# A nanobody against a YCII-related domain

The target was a YCII-related domain-containing protein from the Terrabacteria group, and the sequence used may be one domain of it. Its binding site combined an aspartate-rich loop, the helical surface that follows it, and a largely hydrophobic patch of strand and loop.

Target sequence: MAYFVLKFVPHRPDFPADLSDAESSVMNEHFAYWQKRLKDGVAVVYGPVGDPAGVWGLAVVEVGAHADALALRDGDPVVAGGLGVTEVYPMLNALVR

Starting nanobody (VHH): QVQLVESGGGLVQAGGSLRLSCAASGSIDDLVSMGWYRQAPGKQRELVAAIRVGDRLKYADSVKGRFTLSRDNAKNTVYLQMNSLKPEDTAVYYCNVVLLGVYWGQGTQVTVSS

The two are predicted to dock like this:
Amino acid sequence: MAYFVLKFVPHRPDFPADLSDAESSVMNEHFAYWQKRLKDGVAVVYGPVGDPAGVWGLAVVEVGAHADALALRDGDPVVAGGLGVTEVYPMLNALVR
Amino acid sequence: QVQLVESGGGLVQAGGSLRLSCAASGSIDDLVSMGWYRQAPGKQRELVAAIRVGDRLKYADSVKGRFTLSRDNAKNTVYLQMNSLKPEDTAVYYCNVVLLGVYWGQGTQVTVSS
């Protein structure tokens, strides 16, 4: 098993302020998507990061291969819905509980 | 689920003032954004004012200098002080909270008569 960082970077720096109705719907699907991955043990941690330059989303996942992490990226409603892009990085080492 | 309790809407004459309140029923320690949107008849819902992580404020250009957003941290409540109201401010005002979910209030009507 390997660990990967998924960093969702919204297209605008004031996100999630000023959401359209469509964006609000996608955001709720996005939260449900990761809550399920937490329950299934795929996600180790998930949440918004309070970066002064603008909020971004963090997920750390435990999966068998890099391709599995890319599939999690592509399945994320905020990626499919075009609200931003998700960067995927392998963790070189991980210490976990 | 977060429940939002809105108050403070009503009818006011042009040049008058109103104060809107939005209190969250659950913890908002992980608040990403809280604030107000409005929707006038036949228009899309638009942002009025929001407070984000680090007490960073954003106002719509049309309300800058007239509206003031503030937060009472002890009460998990956000206030919108609306001064120098214009008929163009007439709309349903919606409280919005973003946490690990996007939550909306039921809306409160603000009507500004000329």
């Amino acid at each position: 098993m390997a660990y990967f960082v998924l960093k969702f970077v919204p297209h605008r720096p004031d996100f999630p302020a000023d959401l359209s109705d469509a964006e609000s719907s996608v955001m709720n699907e996005h939260f449900a998507y990761w809550q399920k991955r937490l329950k299934d043990g795929v996600a180790v941690v998930y949440g918004p990061v309070g970066d002064p330059a603008g909020v971004w989303g963090l997920a750390v996942v435990e999966v068998g291969a890099h391709a599995d992490a890319l599939a999690l990226r592509d399945g994320d409603p905020v990626v499919a819905g075009g609200l931003g892009v998700t960067e995927v990085y392998p963790m070189l080492n991980a210490l976990v509980r | 689920q977060v429940q939002l309790v809105e108050s403070g809407g009503g009818l006011v004459q042009a040049g008058g003032s109103l104060r809107l309140s939005c209190a969250a029923s659950g913890s908002i320690d992980d608040l990403v954004s809280m604030g107000w949107y409005r929707q006038a008849p036949g228009k899309q819902r638009e942002l009025v004012a929001a407070i984000r992580v680090g007490d960073r404020l954003k106002y719509a250009d049309s309300v800058k200098g007239r509206f003031t957003l503030s937060r009472d941290n002890a009460k998990n409540t956000v206030y919108l002080q609306m001064n120098s109201l214009k008929p163009e401010d007439t709309a349903v005002y919606y409280c919005n909270v973003v946490l690990l979910g996007v939550y909306w209030g039921q809306g409160t009507q603000v009507t500004v008569s000329s």

Every structure here was computed, and every statement about binding rests on those predictions rather than on measurement. Residues are numbered sequentially along each chain, not by an antibody scheme.

In the starting model, the nanobody's framework met the target's acidic loop and nearby Asp21. Binder Val32 in CDR1 and Val98 in CDR3 both lay against target Pro16. CDR2 reached from target Asp14 to Val55, while CDR3 also covered target Met27, Phe31 and Tyr46. Each mutant was made from, and compared with, the best sequence so far, called the working design.

## Around target Pro16 and Phe31

The first mutant changed binder aspartate 29 to alanine, serine 33 to threonine and glycine 101 to alanine, and its predicted affinity was lower. Binder Asp29 had made no lasting contact, Ser33 had grazed target Pro16 and Ala17, and Gly101 had grazed target Asn28 and Phe31. The mutant could not be placed reliably, leaving the cause unclear, and was dropped.

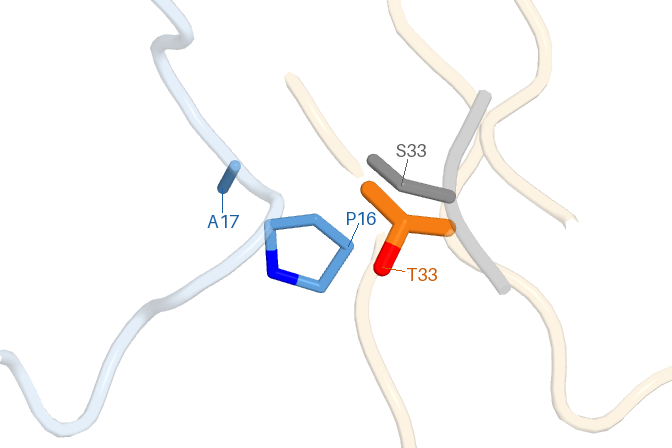
Binder serine 33 to threonine beside target Pro16 and Ala17, with the old side chain gray, the new one orange and target residues blue. Each close-up shows one of several predicted models, with close polar atoms joined by dashes; some don't hold up in repeat predictions, and the text doesn't count them.

On its own, glycine 101 to alanine was predicted to stabilize the complex. The added methyl group in CDR3 rested on target Phe31, plausibly burying more of the ring. Binder Trp104 gained a hydrogen bond to target Ser24, although binder Lys58 and Val102 lost their packing against target Asp14 and Asn28, respectively. This mutant became the working design.

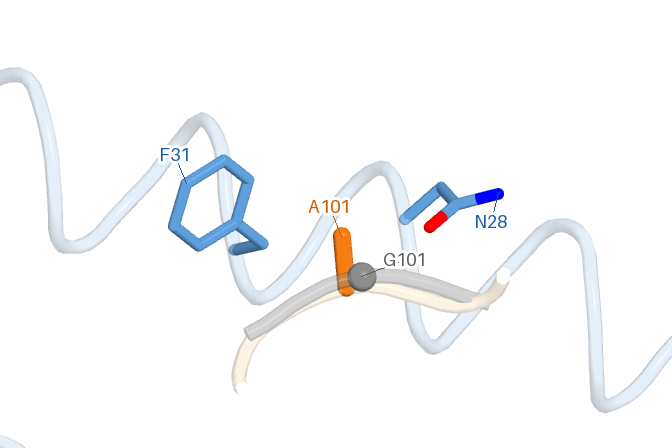
Binder glycine 101 to alanine, with target Asn28 and Phe31.

Aspartate 30 to asparagine, serine 33 to threonine and arginine 52 to leucine together gave higher predicted affinity, and all three were kept. In CDR1, Asn30 formed no lasting contact, as before, while Thr33, with its extra methyl, settled against target Pro16. In CDR2, Leu52 lay against target Asp14, whereas arginine had rested on target Ala17. Better nonpolar packing may have helped, but no single replacement could be credited.

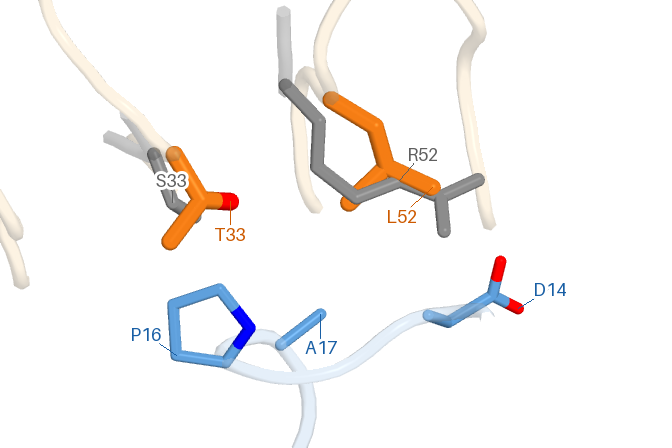
Binder arginine 52 to leucine and serine 33 to threonine, with target Asp14, Pro16 and Ala17.

Changing alanine 101 to phenylalanine lowered predicted affinity. The new ring kept the contact with target Phe31 and reached target Ala32, and binder Val102 again leaned on target Asn28. These added contacts did not explain the loss, though a bulky residue may have been awkward beside the helix. Alanine stayed.

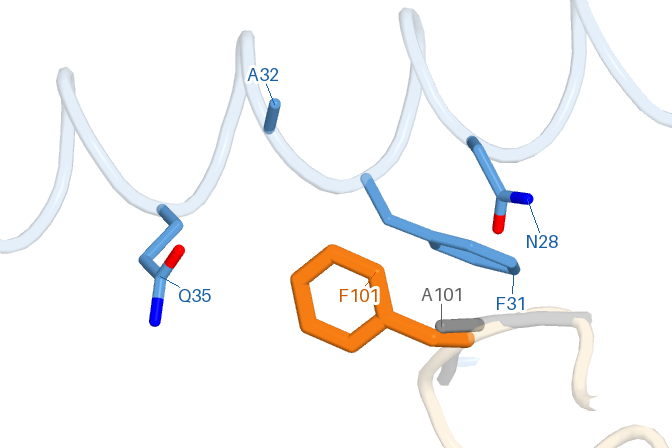
Binder alanine 101 to phenylalanine, near target Asn28, Phe31, Ala32 and Gln35.

## The acidic loop and the helix face

Lysine 58 to histidine, in CDR2, was predicted to destabilize the complex and was not kept. Lysine had formed a salt bridge with target Asp14. Histidine, shorter and mostly uncharged at neutral pH, found no steady partner, and binder Leu100 also lost contact with target Tyr46. The missing charge pair probably contributed.

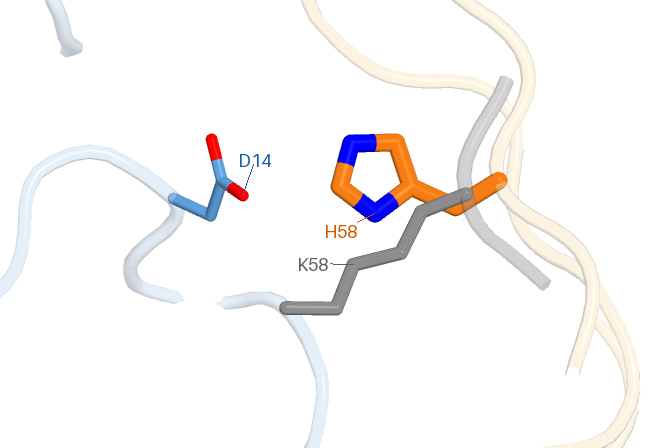
Binder lysine 58 to histidine, with target Asp14.

Predicted affinity was much lower with valine 102 to leucine. This CDR3 valine had nestled against target Leu19 and Met27, its backbone hydrogen-bonded to target Asn28. Leucine instead touched target Met27 and Phe31, without that bond. Binder Tyr37 lost its hydrogen bonds to the backbone of target Asp18 and Leu19, while new ones joined binder Tyr37 and Arg56 to target Ala17 and Pro13, respectively. One extra carbon apparently shifted the wider interface, and valine was retained.

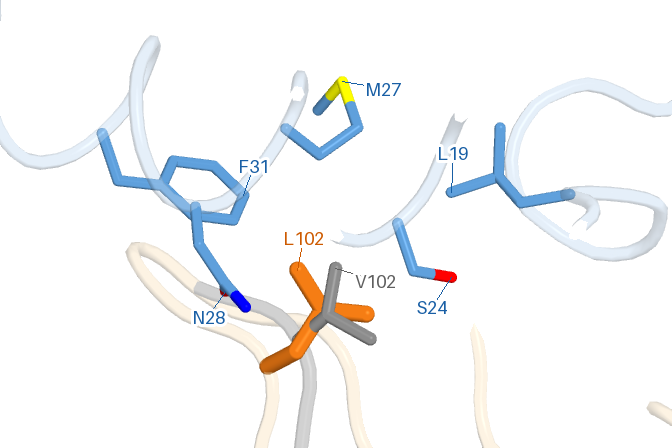
Binder valine 102 to leucine, among target Leu19, Met27, Asn28 and Phe31.

A mutant combining arginine 56 to lysine, lysine 58 to glutamine and valine 102 to isoleucine was predicted to destabilize the complex greatly. It altered both residues then salt-bridged to target Asp14, along with the valine facing target Leu19 and Met27. No dependable binding geometry emerged, and the three effects could not be separated.

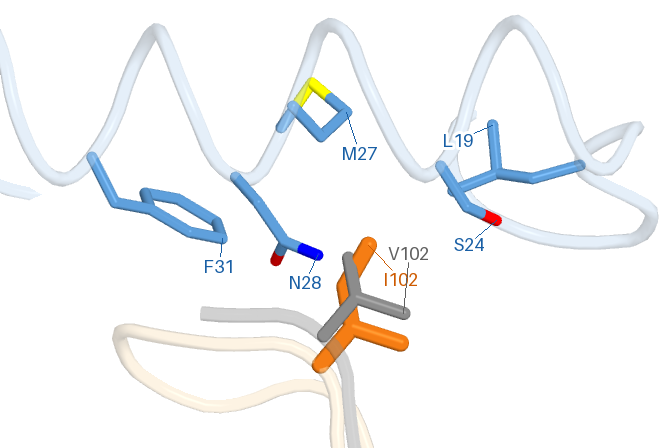
Binder valine 102 to isoleucine, with target Leu19, Ser24, Met27 and Asn28.

Alanine 101 to leucine gave lower predicted affinity. Leucine touched target Asn28 as well as Phe31, but, as with phenylalanine, broader contact brought no benefit. The position seemed to prefer a small side chain, and the working design stood.

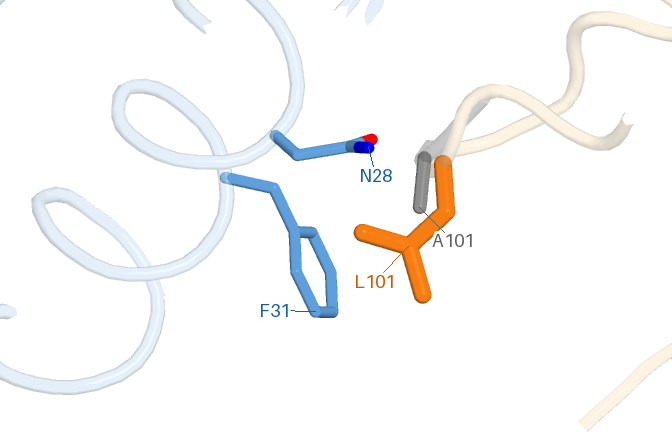
Binder alanine 101 to leucine, beside target Asn28 and Phe31.

Arginine 56 to glycine left predicted affinity essentially unchanged. Glycine gave up the salt bridge to target Asp14 and put nothing in its place. That bridge appeared dispensable, perhaps because binder Lys58 paired with the same carboxylate. With nothing gained, arginine remained.

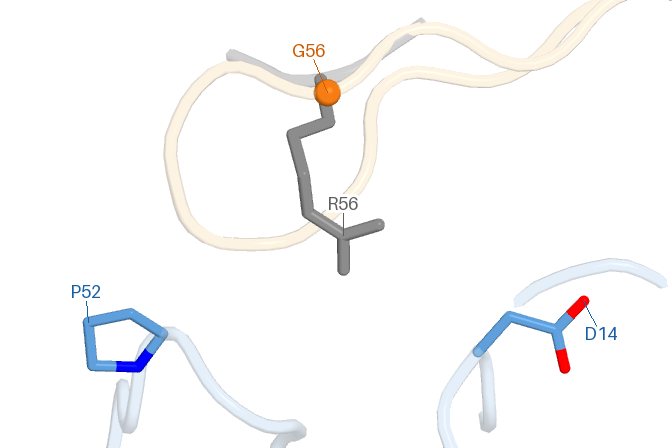
Binder arginine 56 to glycine, with target Asp14 and Pro52.

## The nonpolar contacts of CDR1 and CDR3

Threonine 33 to isoleucine, leucine 52 to aspartate and valine 102 to glutamine sharply lowered predicted affinity. The old residues had covered target Pro16, Asp14, Leu19 and Met27, and the mutant had no trustworthy pose. An acid near target Asp14 and an amide in a hydrophobic site were plausible liabilities, though neither was isolated.

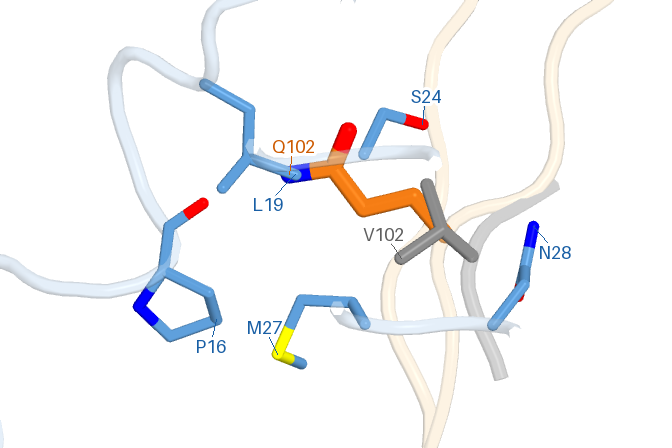
Binder valine 102 to glutamine, laid onto the earlier design's pose, with target Pro16, Leu19, Met27 and Asn28.

The conservative replacement of valine 98 to isoleucine was predicted to destabilize the complex. Both side chains sat on target Pro16, and the mutant added contacts from binder Leu100 to target Pro48 and from binder Val102 to target Asn28. The contacts offered no clear reason for the decline, and valine stayed.

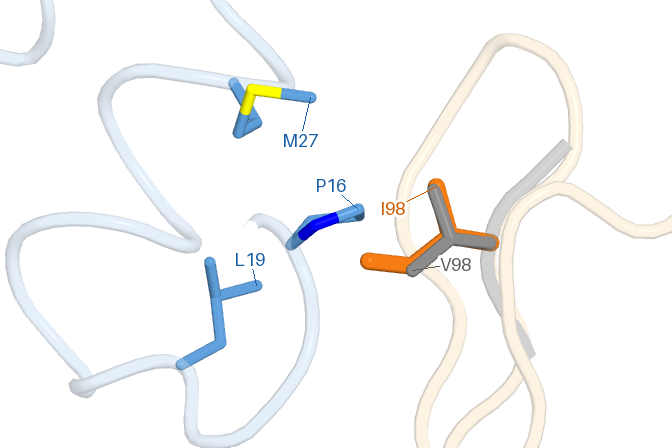
Binder valine 98 to isoleucine, with target Pro16, Leu19 and Met27.

With threonine 33 to alanine, leucine 100 to serine and alanine 101 to glutamine, predicted affinity was far lower. Binder Ala33 still met target Pro16. However, binder Ser100 only brushed target Phe31, where leucine had covered both that ring and target Tyr46, and binder Gln101 likewise made only glancing contact. Loss of nonpolar cover over the aromatic patch was a likely cause.

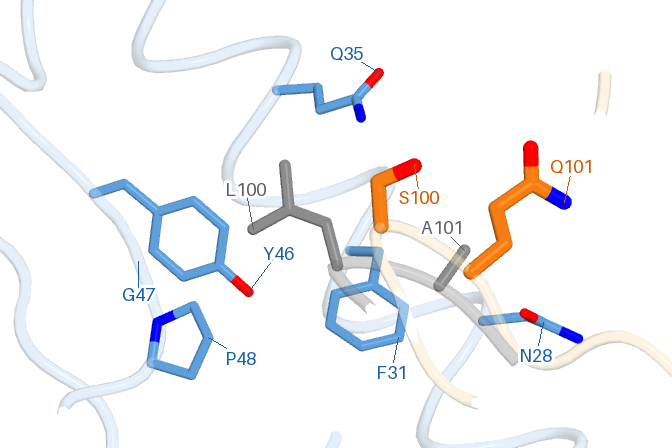
Binder leucine 100 to serine and alanine 101 to glutamine, near target Asn28, Phe31 and Tyr46.

Leucine 31 to alanine, in the binder's CDR1, gave much higher predicted affinity and entered the working design. Neither side chain made a persistent contact with the target, so the interface did not explain the gain. An indirect effect on the loop carrying binder Val32 and Thr33 was possible, but remained conjecture.

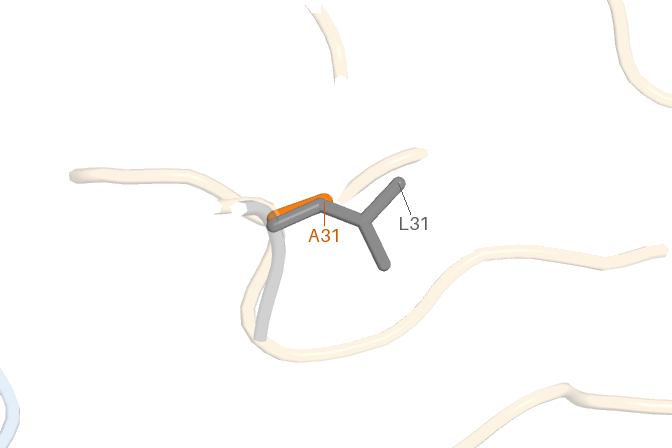
Binder leucine 31 to alanine, with no target residue close enough to be drawn.

In this new background, alanine 101 to leucine again lowered predicted affinity. Leucine once more extended the contact from target Phe31 to Asn28, and binder Val102 now touched target Ser24. The repeated result supported a preference for alanine over larger residues.

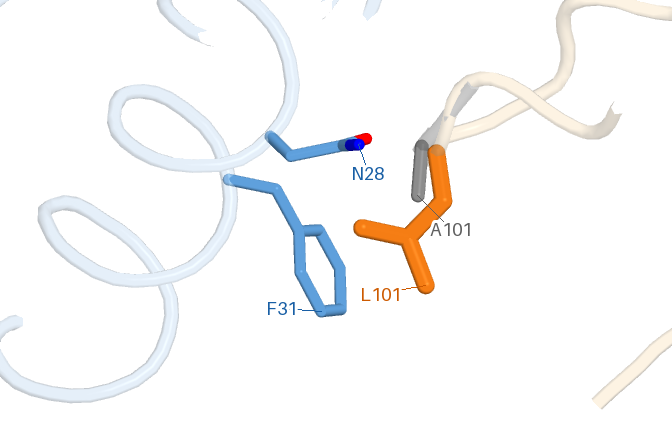
Binder alanine 101 to leucine, with target Asn28 and Phe31.

## CDR2 and the target's aromatic patch

Valine 53 to leucine, arginine 56 to threonine and valine 98 to aspartate were together predicted to destabilize the complex severely. Binder Val53 had rested on target Gly50 and Val55, Arg56 had paired with target Asp14, and Val98 had covered target Pro16. The mutant's placement was uncertain. Burying a carboxylate against proline would be costly, but the other replacements may also have mattered.

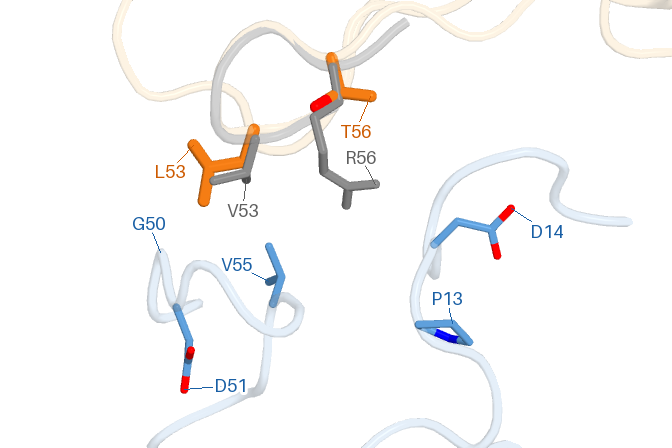
Binder valine 53 to leucine and arginine 56 to threonine, with target Asp14, Gly50 and Val55.

Predicted affinity fell when threonine 33 to serine, leucine 100 to serine and alanine 101 to glycine were combined. Binder Ser33 kept target Pro16 but lost target Ala17, while binder Ser100 and Gly101 only skimmed target Phe31. Packing on target Tyr46 disappeared, as did the hydrogen bond from binder Trp104 to target Ser24. Extra packing by binder Lys58 and Val102 apparently did not compensate.

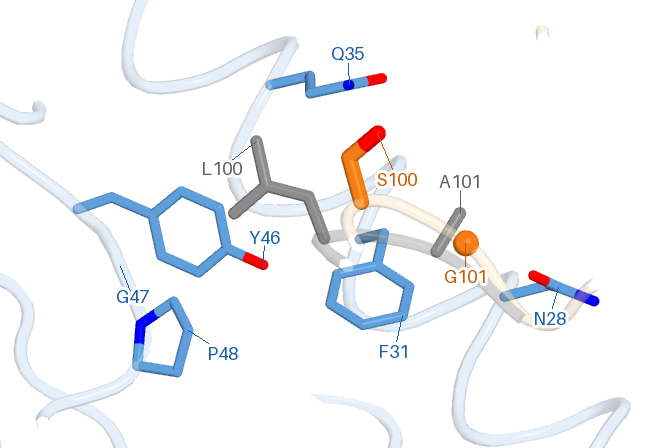
Binder leucine 100 to serine and alanine 101 to glycine, near target Phe31, Gln35 and Tyr46.

Valine 102 to isoleucine, now alone, lowered predicted affinity. Isoleucine lay against target Ser24 instead of Leu19 and Met27, and lacked the backbone hydrogen bond to target Asn28. Binder Leu100 and Ala101 both came off target Phe31. Together with the leucine mutant, this suggested a site closely fitted to valine.

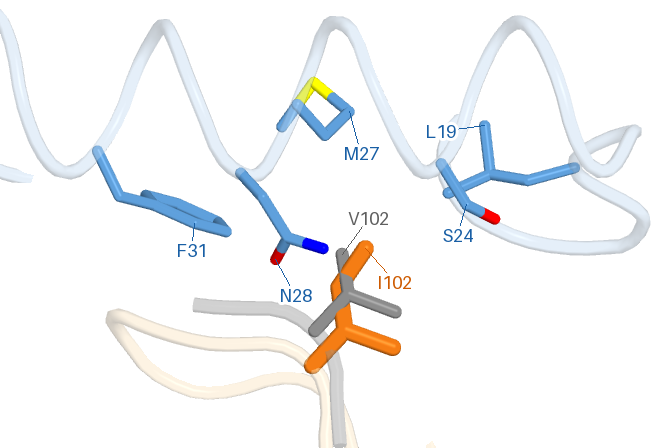
Binder valine 102 to isoleucine, among target Leu19, Ser24, Met27, Asn28 and Phe31.

Leucine 52 to glutamate was predicted to destabilize the complex. Leucine had lain against target Asp14 and Ala17, whereas glutamate scarcely reached either. Lost packing and repulsion from the acidic loop were both reasonable explanations, and leucine was retained.

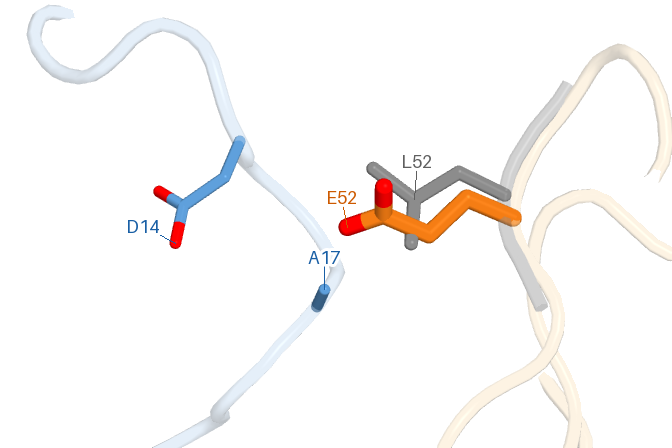
Binder leucine 52 to glutamate, with target Asp14 and Ala17.

For leucine 100 to glutamine, predicted affinity was lower. Leucine's packing across target Phe31 and Tyr46 dwindled to a light touch on the former, and binder Ala101 also lost its hold on that ring. This single replacement supported what the serine mutants had suggested: the aromatic patch suited a hydrophobic partner.

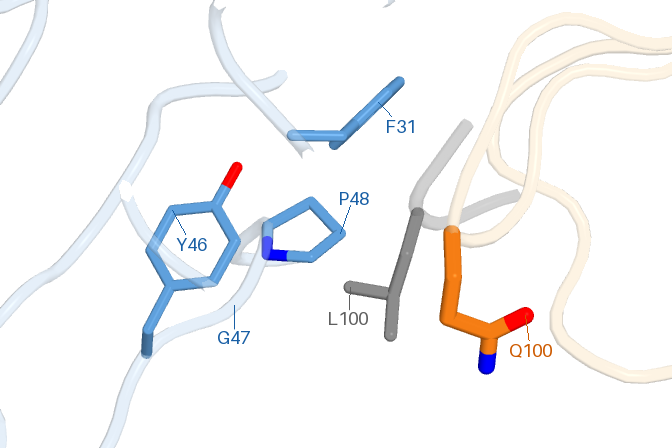
Binder leucine 100 to glutamine, with target Phe31, Tyr46, Gly47 and Pro48.

## The interface as a whole

The best design was the one produced by leucine 31 to alanine. It also carried aspartate 30 to asparagine, serine 33 to threonine, arginine 52 to leucine and glycine 101 to alanine. Its predicted affinity was much higher than that of the starting nanobody, and its interface was modelled with confidence.

Final nanobody: QVQLVESGGGLVQAGGSLRLSCAASGSIDNAVTMGWYRQAPGKQRELVAAILVGDRLKYADSVKGRFTLSRDNAKNTVYLQMNSLKPEDTAVYYCNVVLLAVYWGQGTQVTVSS

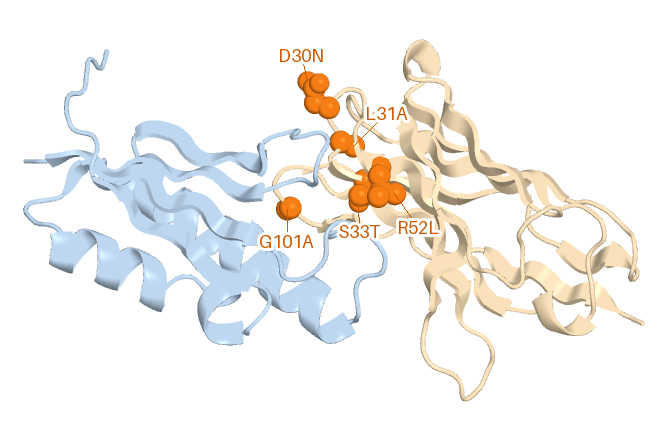
The whole final complex, with the target pale blue, the binder pale orange and side chains that differ from the start as orange spheres.

The predictions favored a closely sized, nonpolar CDR3: Val98 on target Pro16, Leu100 across target Phe31 and Tyr46, Ala101 on target Phe31, and Val102 against target Leu19 and Met27 with its backbone bonded to target Asn28. At target Asp14 they favored the positive charge of binder Lys58, while binder Arg56 was expendable. Binder Thr33 and Leu52 packed along the same loop, though their benefit was seen only in combination. Alanine was strongly favored over leucine at binder position 31, despite making no steady contact.

Binder Val32 and Val53 supplied further packing, and framework Tyr37, Arg45, Leu47 and Trp104 engaged target Asp18, Leu19, Asp21 and Ser24, but none was varied alone. The predictions disfavored larger side chains at binder positions 98, 101 and 102, polar ones at 100 and acidic ones at 52. A close fit generally counted for more than reaching additional target residues.